# Reading a nanobody interface, mutant by mutant

The target is leucine-responsive regulatory protein from Pseudomonadota.

Target sequence: MIKGSVSLVDASKVGRPITIMVQVTIENERLDLLEEDKQRFVTCPQVQQVYYVTGDFDFLLVINVRDMAEYEALTRELFFASGNIKSFRTIVSMQNAKQEMTVIIE

Starting nanobody, numbered sequentially along the chain: QLQLVESGGGLVQAGGSMRLSCAASGFILTYDVGWHRQAPGKQRELVAKIFFSYTSYDDSVKGRFTISRDNTKNTVYLQMNSLKVEDTAVYYCAASEEYDSDDWDYWGQGTQVTVSS

All structures here, and all verdicts on whether binding rises, falls or holds, are computed rather than measured.

## 1. Glutamate 97 to leucine

What does changing the binder's glutamate 97 to leucine do to binding?

Prediction: Nothing notable; binding holds steady.

In the starting design, our first reference, Glu97 of the CDR3 loop lies against target Arg89 and forms a salt bridge with it. Leucine only grazes target Phe88, Arg89 and Thr90, while binder Tyr54 gains a hydrogen bond to target Thr75. This salt bridge looks dispensable, but a tie leaves the reference unchanged.

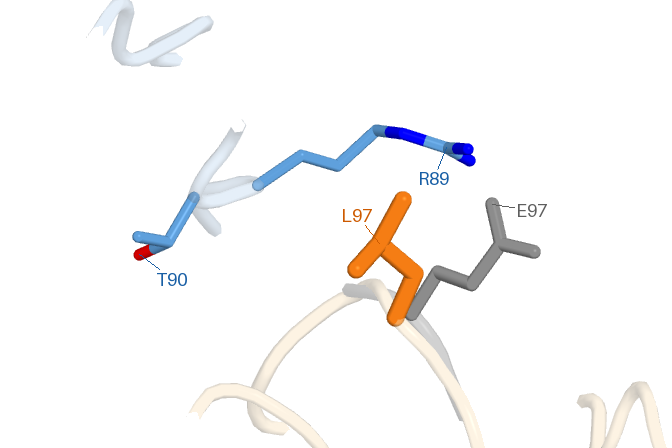
Glutamate 97 to leucine, with the old side chain in gray, the new one in orange, and target Arg89 and Thr90 in blue. Throughout, dashed lines are the polar contacts of just the one model drawn; a bond that most other predictions lack is treated as absent in the text.

## 2. Tyrosine 54 to leucine

Is binding preserved in the tyrosine 54 to leucine mutant?

Prediction: Yes, essentially preserved.

Tyr54, in CDR2, rests against target Glu72, Arg76 and Phe80, hydrogen bonding to Arg76 and the Glu72 backbone. Leucine keeps only the Phe80 contact. Binder Ser53 picks up a hydrogen bond to Arg76, which may offset the loss.

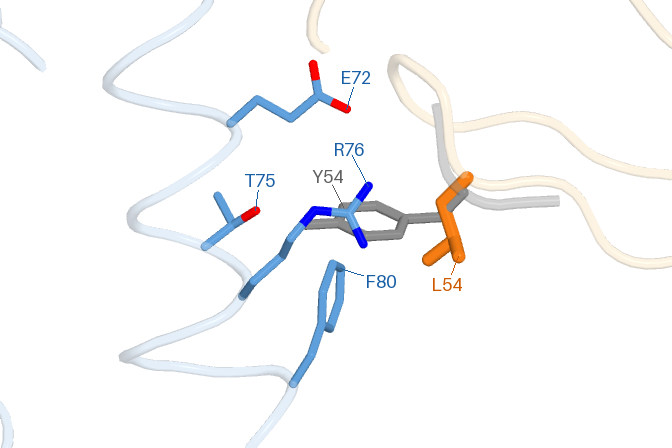
Tyrosine 54 to leucine, beside target Glu72, Thr75, Arg76 and Phe80.

## 3. Mutations at 30, 51 and 54

If you tried threonine 30 to serine, phenylalanine 51 to tyrosine and tyrosine 54 to phenylalanine together, what would you anticipate?

Prediction: A decline in binding.

In the reference, Thr30 of CDR1 touches target Thr90, and Phe51 of CDR2 nestles against target Phe80 and Phe88. The mutant cannot be placed reliably, so its contacts are unknown. An added hydroxyl at 51 might suit those nonpolar rings poorly, but no single mutation can be blamed.

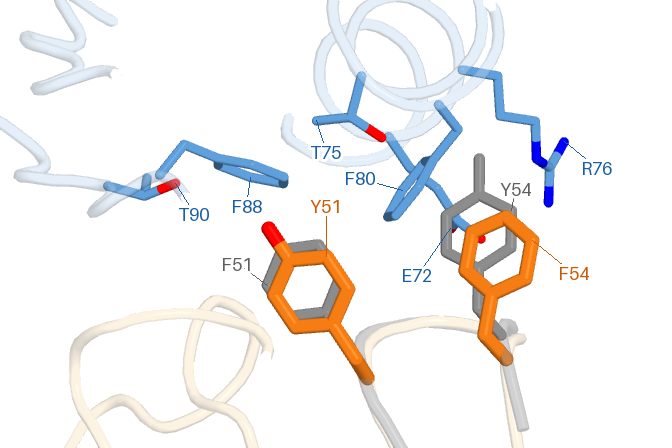
Tyrosine 54 to phenylalanine and phenylalanine 51 to tyrosine, with target Glu72, Arg76, Phe80 and Phe88.

## 4. Mutations at 30, 32 and 54

What happens when threonine 30 to asparagine, aspartate 32 to proline and tyrosine 54 to histidine are combined?

Prediction: Binding weakens.

Asn30 touches target Thr90 and Val92 and hydrogen bonds to the Thr90 backbone. His54 stays against target Arg76 and Phe80 without tyrosine's hydrogen bonds, and binder Glu98 loses its salt bridge to target Arg89. Position 32 has no lasting target contact before or after, though proline could distort CDR1. These effects cannot be separated here.

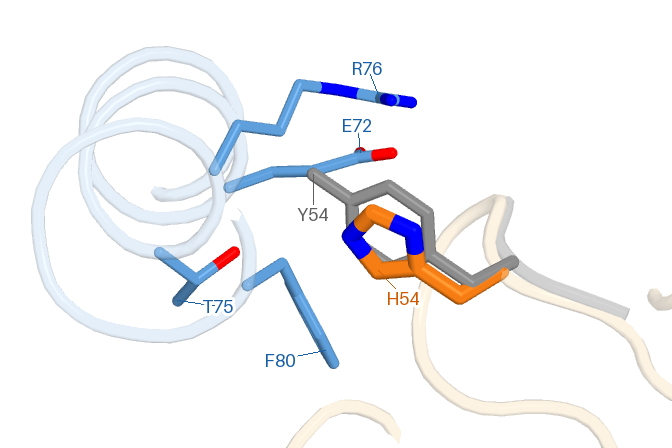
Tyrosine 54 to histidine, with target Glu72, Thr75, Arg76 and Phe80.

## 5. Glutamate 97 to histidine

Is binding preserved on changing glutamate 97 to histidine?

Prediction: Yes, it stays about level.

Histidine still leans on target Arg89, but the salt bridges from binder positions 97 and 98 both disappear. Charge pairing with this arginine seems to add little, perhaps because water competes for the charges.

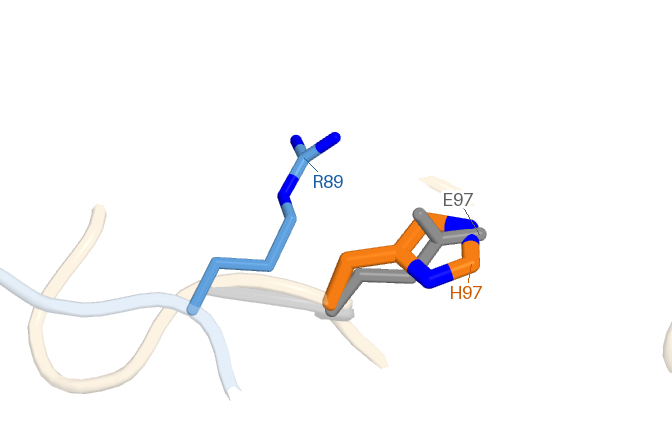
Glutamate 97 to histidine, next to target Arg89.

## 6. Glutamate 98 to aspartate

What would you expect from glutamate 98 to aspartate?

Prediction: Essentially no change.

Glu98, in CDR3, touches and hydrogen bonds to target Ser87 while pairing with target Arg89. Aspartate, one carbon shorter, gives up Ser87 but settles against Arg89 and keeps the salt bridge, apparently an even trade.

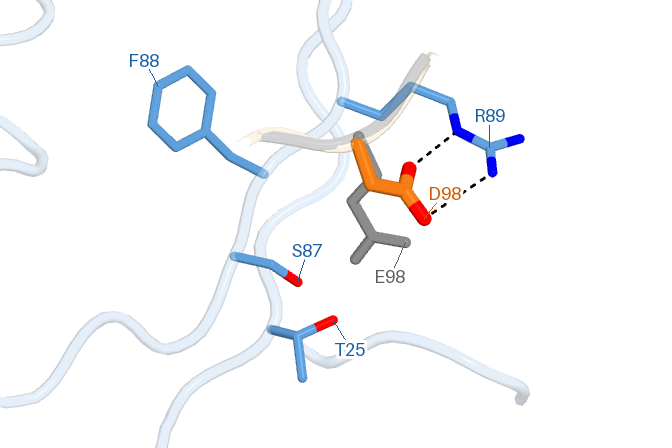
Glutamate 98 to aspartate, with target Thr25, Ser87, Phe88 and Arg89.

## 7. Phenylalanine 52 to proline

What does phenylalanine 52 to proline do to binding?

Prediction: It weakens binding sharply.

Phe52, in CDR2, lies across Met68, Tyr71 and Glu72 on a target helix. With proline, no dependable bound arrangement emerges. Losing the broad ring and constraining the loop's backbone are both plausible causes.

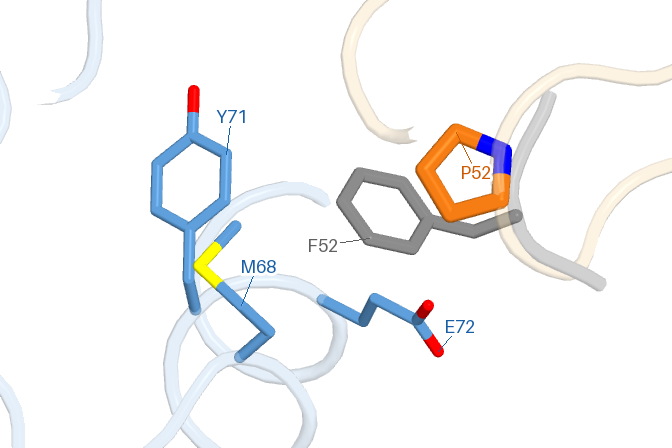
Phenylalanine 52 to proline, with target Met68, Tyr71 and Glu72.

## 8. Tyrosine 99 to tryptophan

Is binding preserved in the tyrosine 99 to tryptophan mutant?

Prediction: Yes, it is much the same.

Tyr99, in CDR3, sits against target Phe80 and Phe88 and shares a backbone-to-backbone hydrogen bond with Phe88. Tryptophan does all of this too, suggesting room for a larger aromatic but no reward for it.

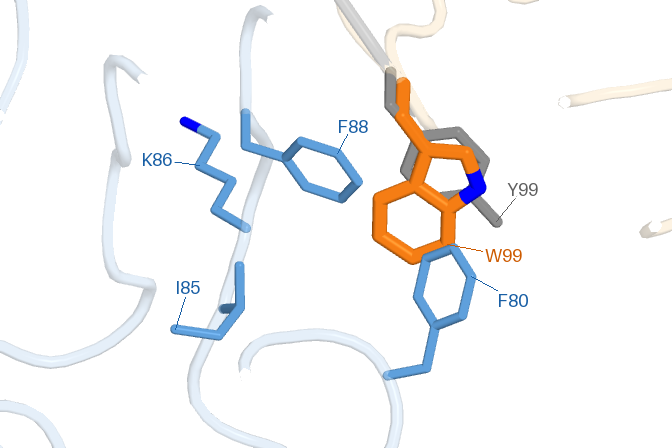
Tyrosine 99 to tryptophan, among target Phe80, Ile85, Lys86 and Phe88.

## 9. Glutamate 97 to alanine

If you tried glutamate 97 to alanine, what would you anticipate?

Prediction: No real change in binding.

Alanine still touches target Arg89 but cannot form glutamate's salt bridge. With leucine and histidine also tolerated, position 97 appears to need neither negative charge nor bulk.

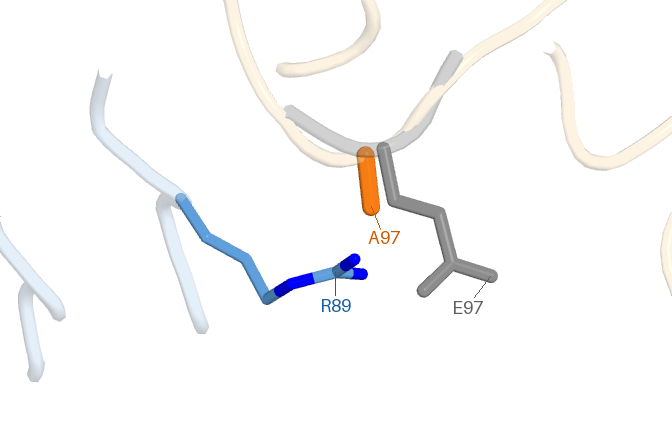
Glutamate 97 to alanine, beside target Arg89.

## 10. Mutations at 52, 54 and 98

What do phenylalanine 52 to arginine, tyrosine 54 to histidine and glutamate 98 to aspartate do together?

Prediction: They weaken binding greatly.

The mutant's placement is too uncertain to read contacts from. Asp98 is tolerated alone, so suspicion falls on CDR2, especially the charge replacing the ring that meets target Met68 and Tyr71. That remains an inference, since neither CDR2 mutation is tested by itself.

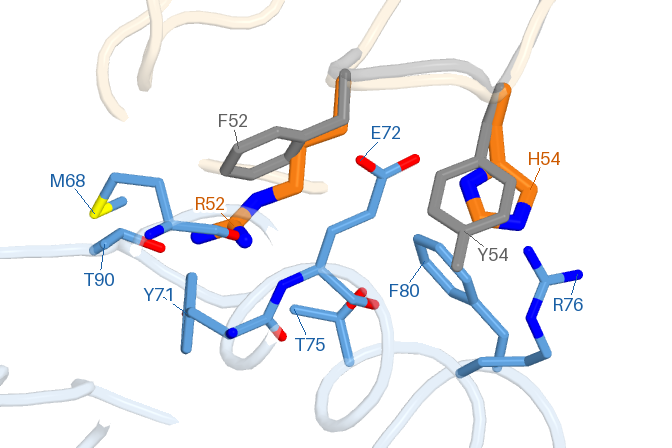
Tyrosine 54 to histidine and phenylalanine 52 to arginine, overlaid on the reference's pose, with target Met68, Tyr71, Glu72, Arg76 and Phe80.

## 11. Phenylalanine 51 to proline

Is binding preserved on changing phenylalanine 51 to proline?

Prediction: No, it is heavily reduced.

Phe51 forms an aromatic cluster with target Phe80 and Phe88, whereas the proline mutant finds no convincing fit. Proline probably cannot fill the ring's space, and it may also disturb the backbone of CDR2.

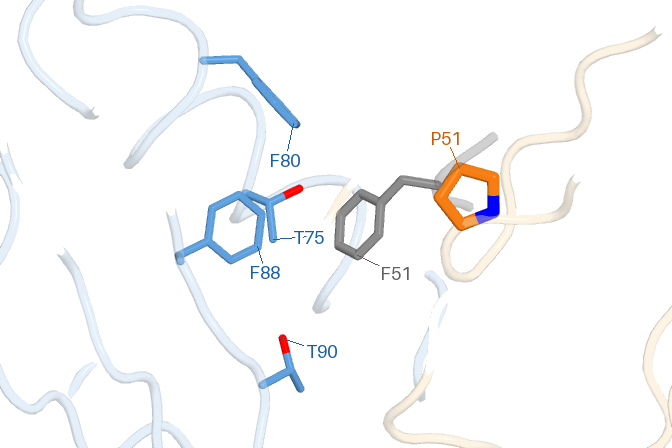
Phenylalanine 51 to proline, with target Thr75, Phe80, Phe88 and Thr90.

## 12. Aspartate 100 to glycine

What would you expect from aspartate 100 to glycine?

Prediction: A large improvement in binding.

Both residues, in CDR3, merely brush target Lys86 and Ser87, so the contacts do not explain the gain. Glycine allows backbone angles that other residues resist, which might help the loop seat neighboring Tyr99. This mutant becomes the reference.

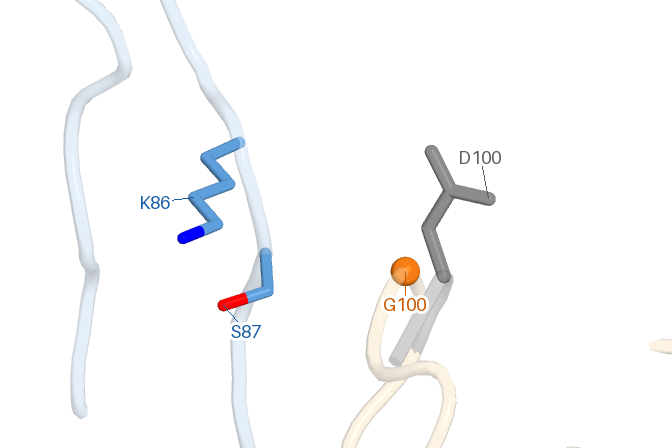
Aspartate 100 to glycine, near target Lys86 and Ser87.

## 13. Tyrosine 99 to glycine

With Gly100 in place, what does tyrosine 99 to glycine do?

Prediction: It weakens binding severely.

The backbone hydrogen bond to target Phe88 survives, but the ring's contacts with Phe80 and Phe88 vanish, and binder Glu98 no longer rests on target Arg89. Given the earlier tolerance for tryptophan, aromatic bulk seems to matter here. Consecutive glycines may also leave the loop too loose.

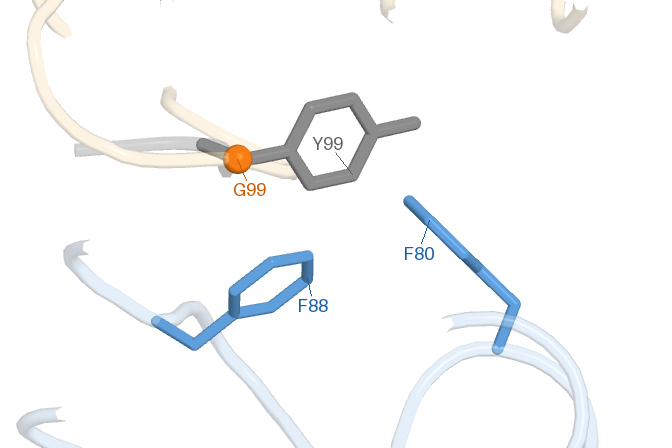
Tyrosine 99 to glycine, with target Phe80 and Phe88.

## 14. Tyrosine 54 to arginine

Is binding preserved in the tyrosine 54 to arginine mutant?

Prediction: Preserved and improved.

Arginine keeps the contact with target Phe80 while giving up tyrosine's contacts with Glu72 and Arg76, including the hydrogen bond to Arg76. Binder Phe51 now also reaches target Thr75. Leucine kept Phe80 too, without benefit in the starting design, so the gain may reflect a snugger Phe51 or a positive charge near an aromatic ring. Arg54 joins Gly100 in the reference.

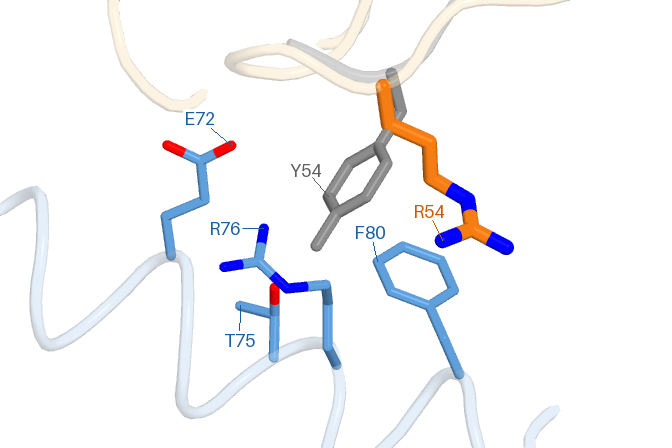
Tyrosine 54 to arginine, beside target Glu72, Thr75, Arg76 and Phe80.

## 15. Mutations at 96, 101 and 103

If you tried serine 96 to alanine, serine 101 to alanine and aspartate 103 to arginine together, what would you anticipate?

Prediction: An improvement in binding.

All three lie in CDR3. Before and after, position 96 has no stable target contact and position 101 only skims target Ser87. Asp103 had no steady partner, while Arg103 sits near target Arg89, normally an unfavorable meeting of like charges. The contacts offer no explanation, and the three mutations enter the reference with shared credit.

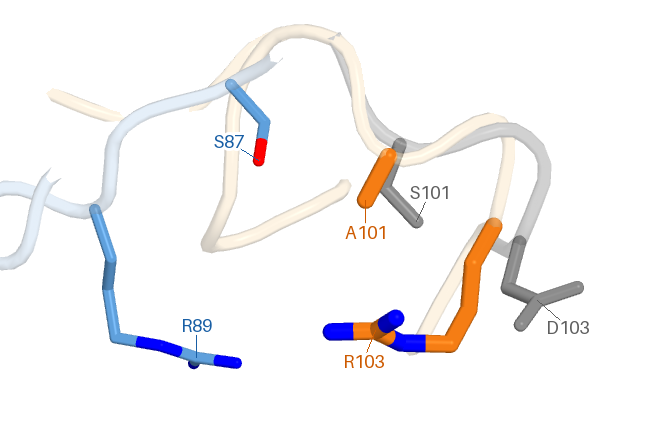
Serine 101 to alanine and aspartate 103 to arginine, with target Ser87 and Arg89.

## 16. Phenylalanine 51 to serine

What does phenylalanine 51 to serine do to binding?

Prediction: It weakens binding drastically.

The reference's Phe51 presses against target Thr75, Phe80 and Phe88, and small, polar serine holds none of these contacts. Serine lacks proline's backbone constraint yet also fares badly, which points to the missing ring as the common problem.

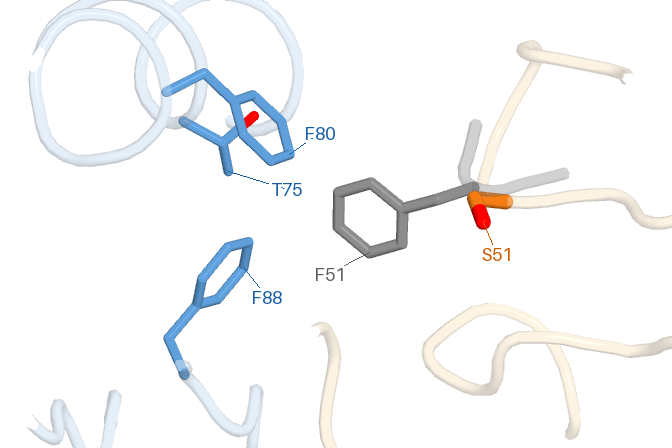
Phenylalanine 51 to serine, with target Thr75, Phe80 and Phe88.

## 17. Threonine 30 to leucine

Is binding preserved on changing threonine 30 to leucine?

Prediction: No, it is reduced.

Leucine trades threonine's contact with target Thr90 for one with Val92, and binder Phe51 loses touch with target Thr75. The longer side chain may nudge the binder out of its closest fit. The reference keeps Thr30.

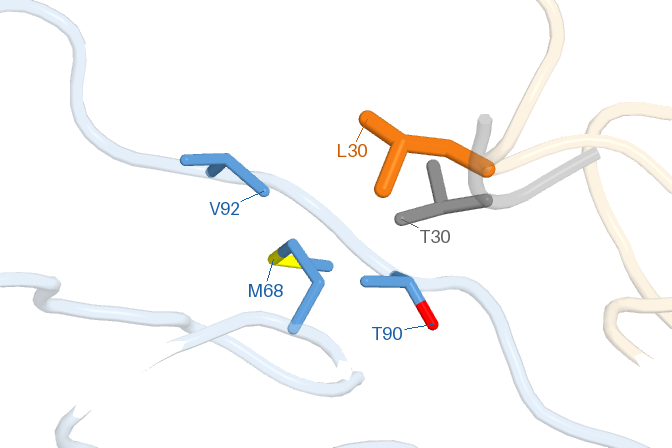
Threonine 30 to leucine, with target Met68, Thr90 and Val92.

## What this target wants

The best design carries tyrosine 54 to arginine, serine 96 to alanine, aspartate 100 to glycine, serine 101 to alanine and aspartate 103 to arginine. It is predicted to bind far better than the starting nanobody, and its interface is modelled with confidence.

Final sequence: QLQLVESGGGLVQAGGSMRLSCAASGFILTYDVGWHRQAPGKQRELVAKIFFSRTSYDDSVKGRFTISRDNTKNTVYLQMNSLKVEDTAVYYCAAAEEYGADRWDYWGQGTQVTVSS

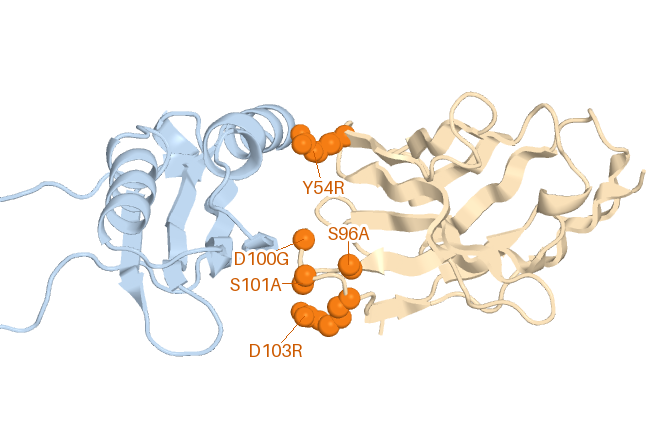
The final complex, with the target in pale blue, the binder in pale orange and side chains that differ from the start as orange spheres.

The predictions favor an aromatic core. Binder Phe51 and a large aromatic at 99, tyrosine or tryptophan, meet target Phe80 and Phe88, while binder Phe52 covers target Met68, Tyr71 and Glu72. Hydrogen bonds flank this core, from binder Ser53 to target Glu72 and between the backbones of binder residue 99 and target Phe88.

Around it, they favor a compact threonine at 30, arginine at 54 and especially glycine at 100, with Ala96, Ala101 and Arg103 supported only as a set. The salt bridges to target Arg89 appear negotiable: position 97 accepts varied side chains, and 98 accepts either acid. The changes to avoid are those that strip the ring from 51, 52 or 99, since every mutant that does so is predicted to bind far more weakly.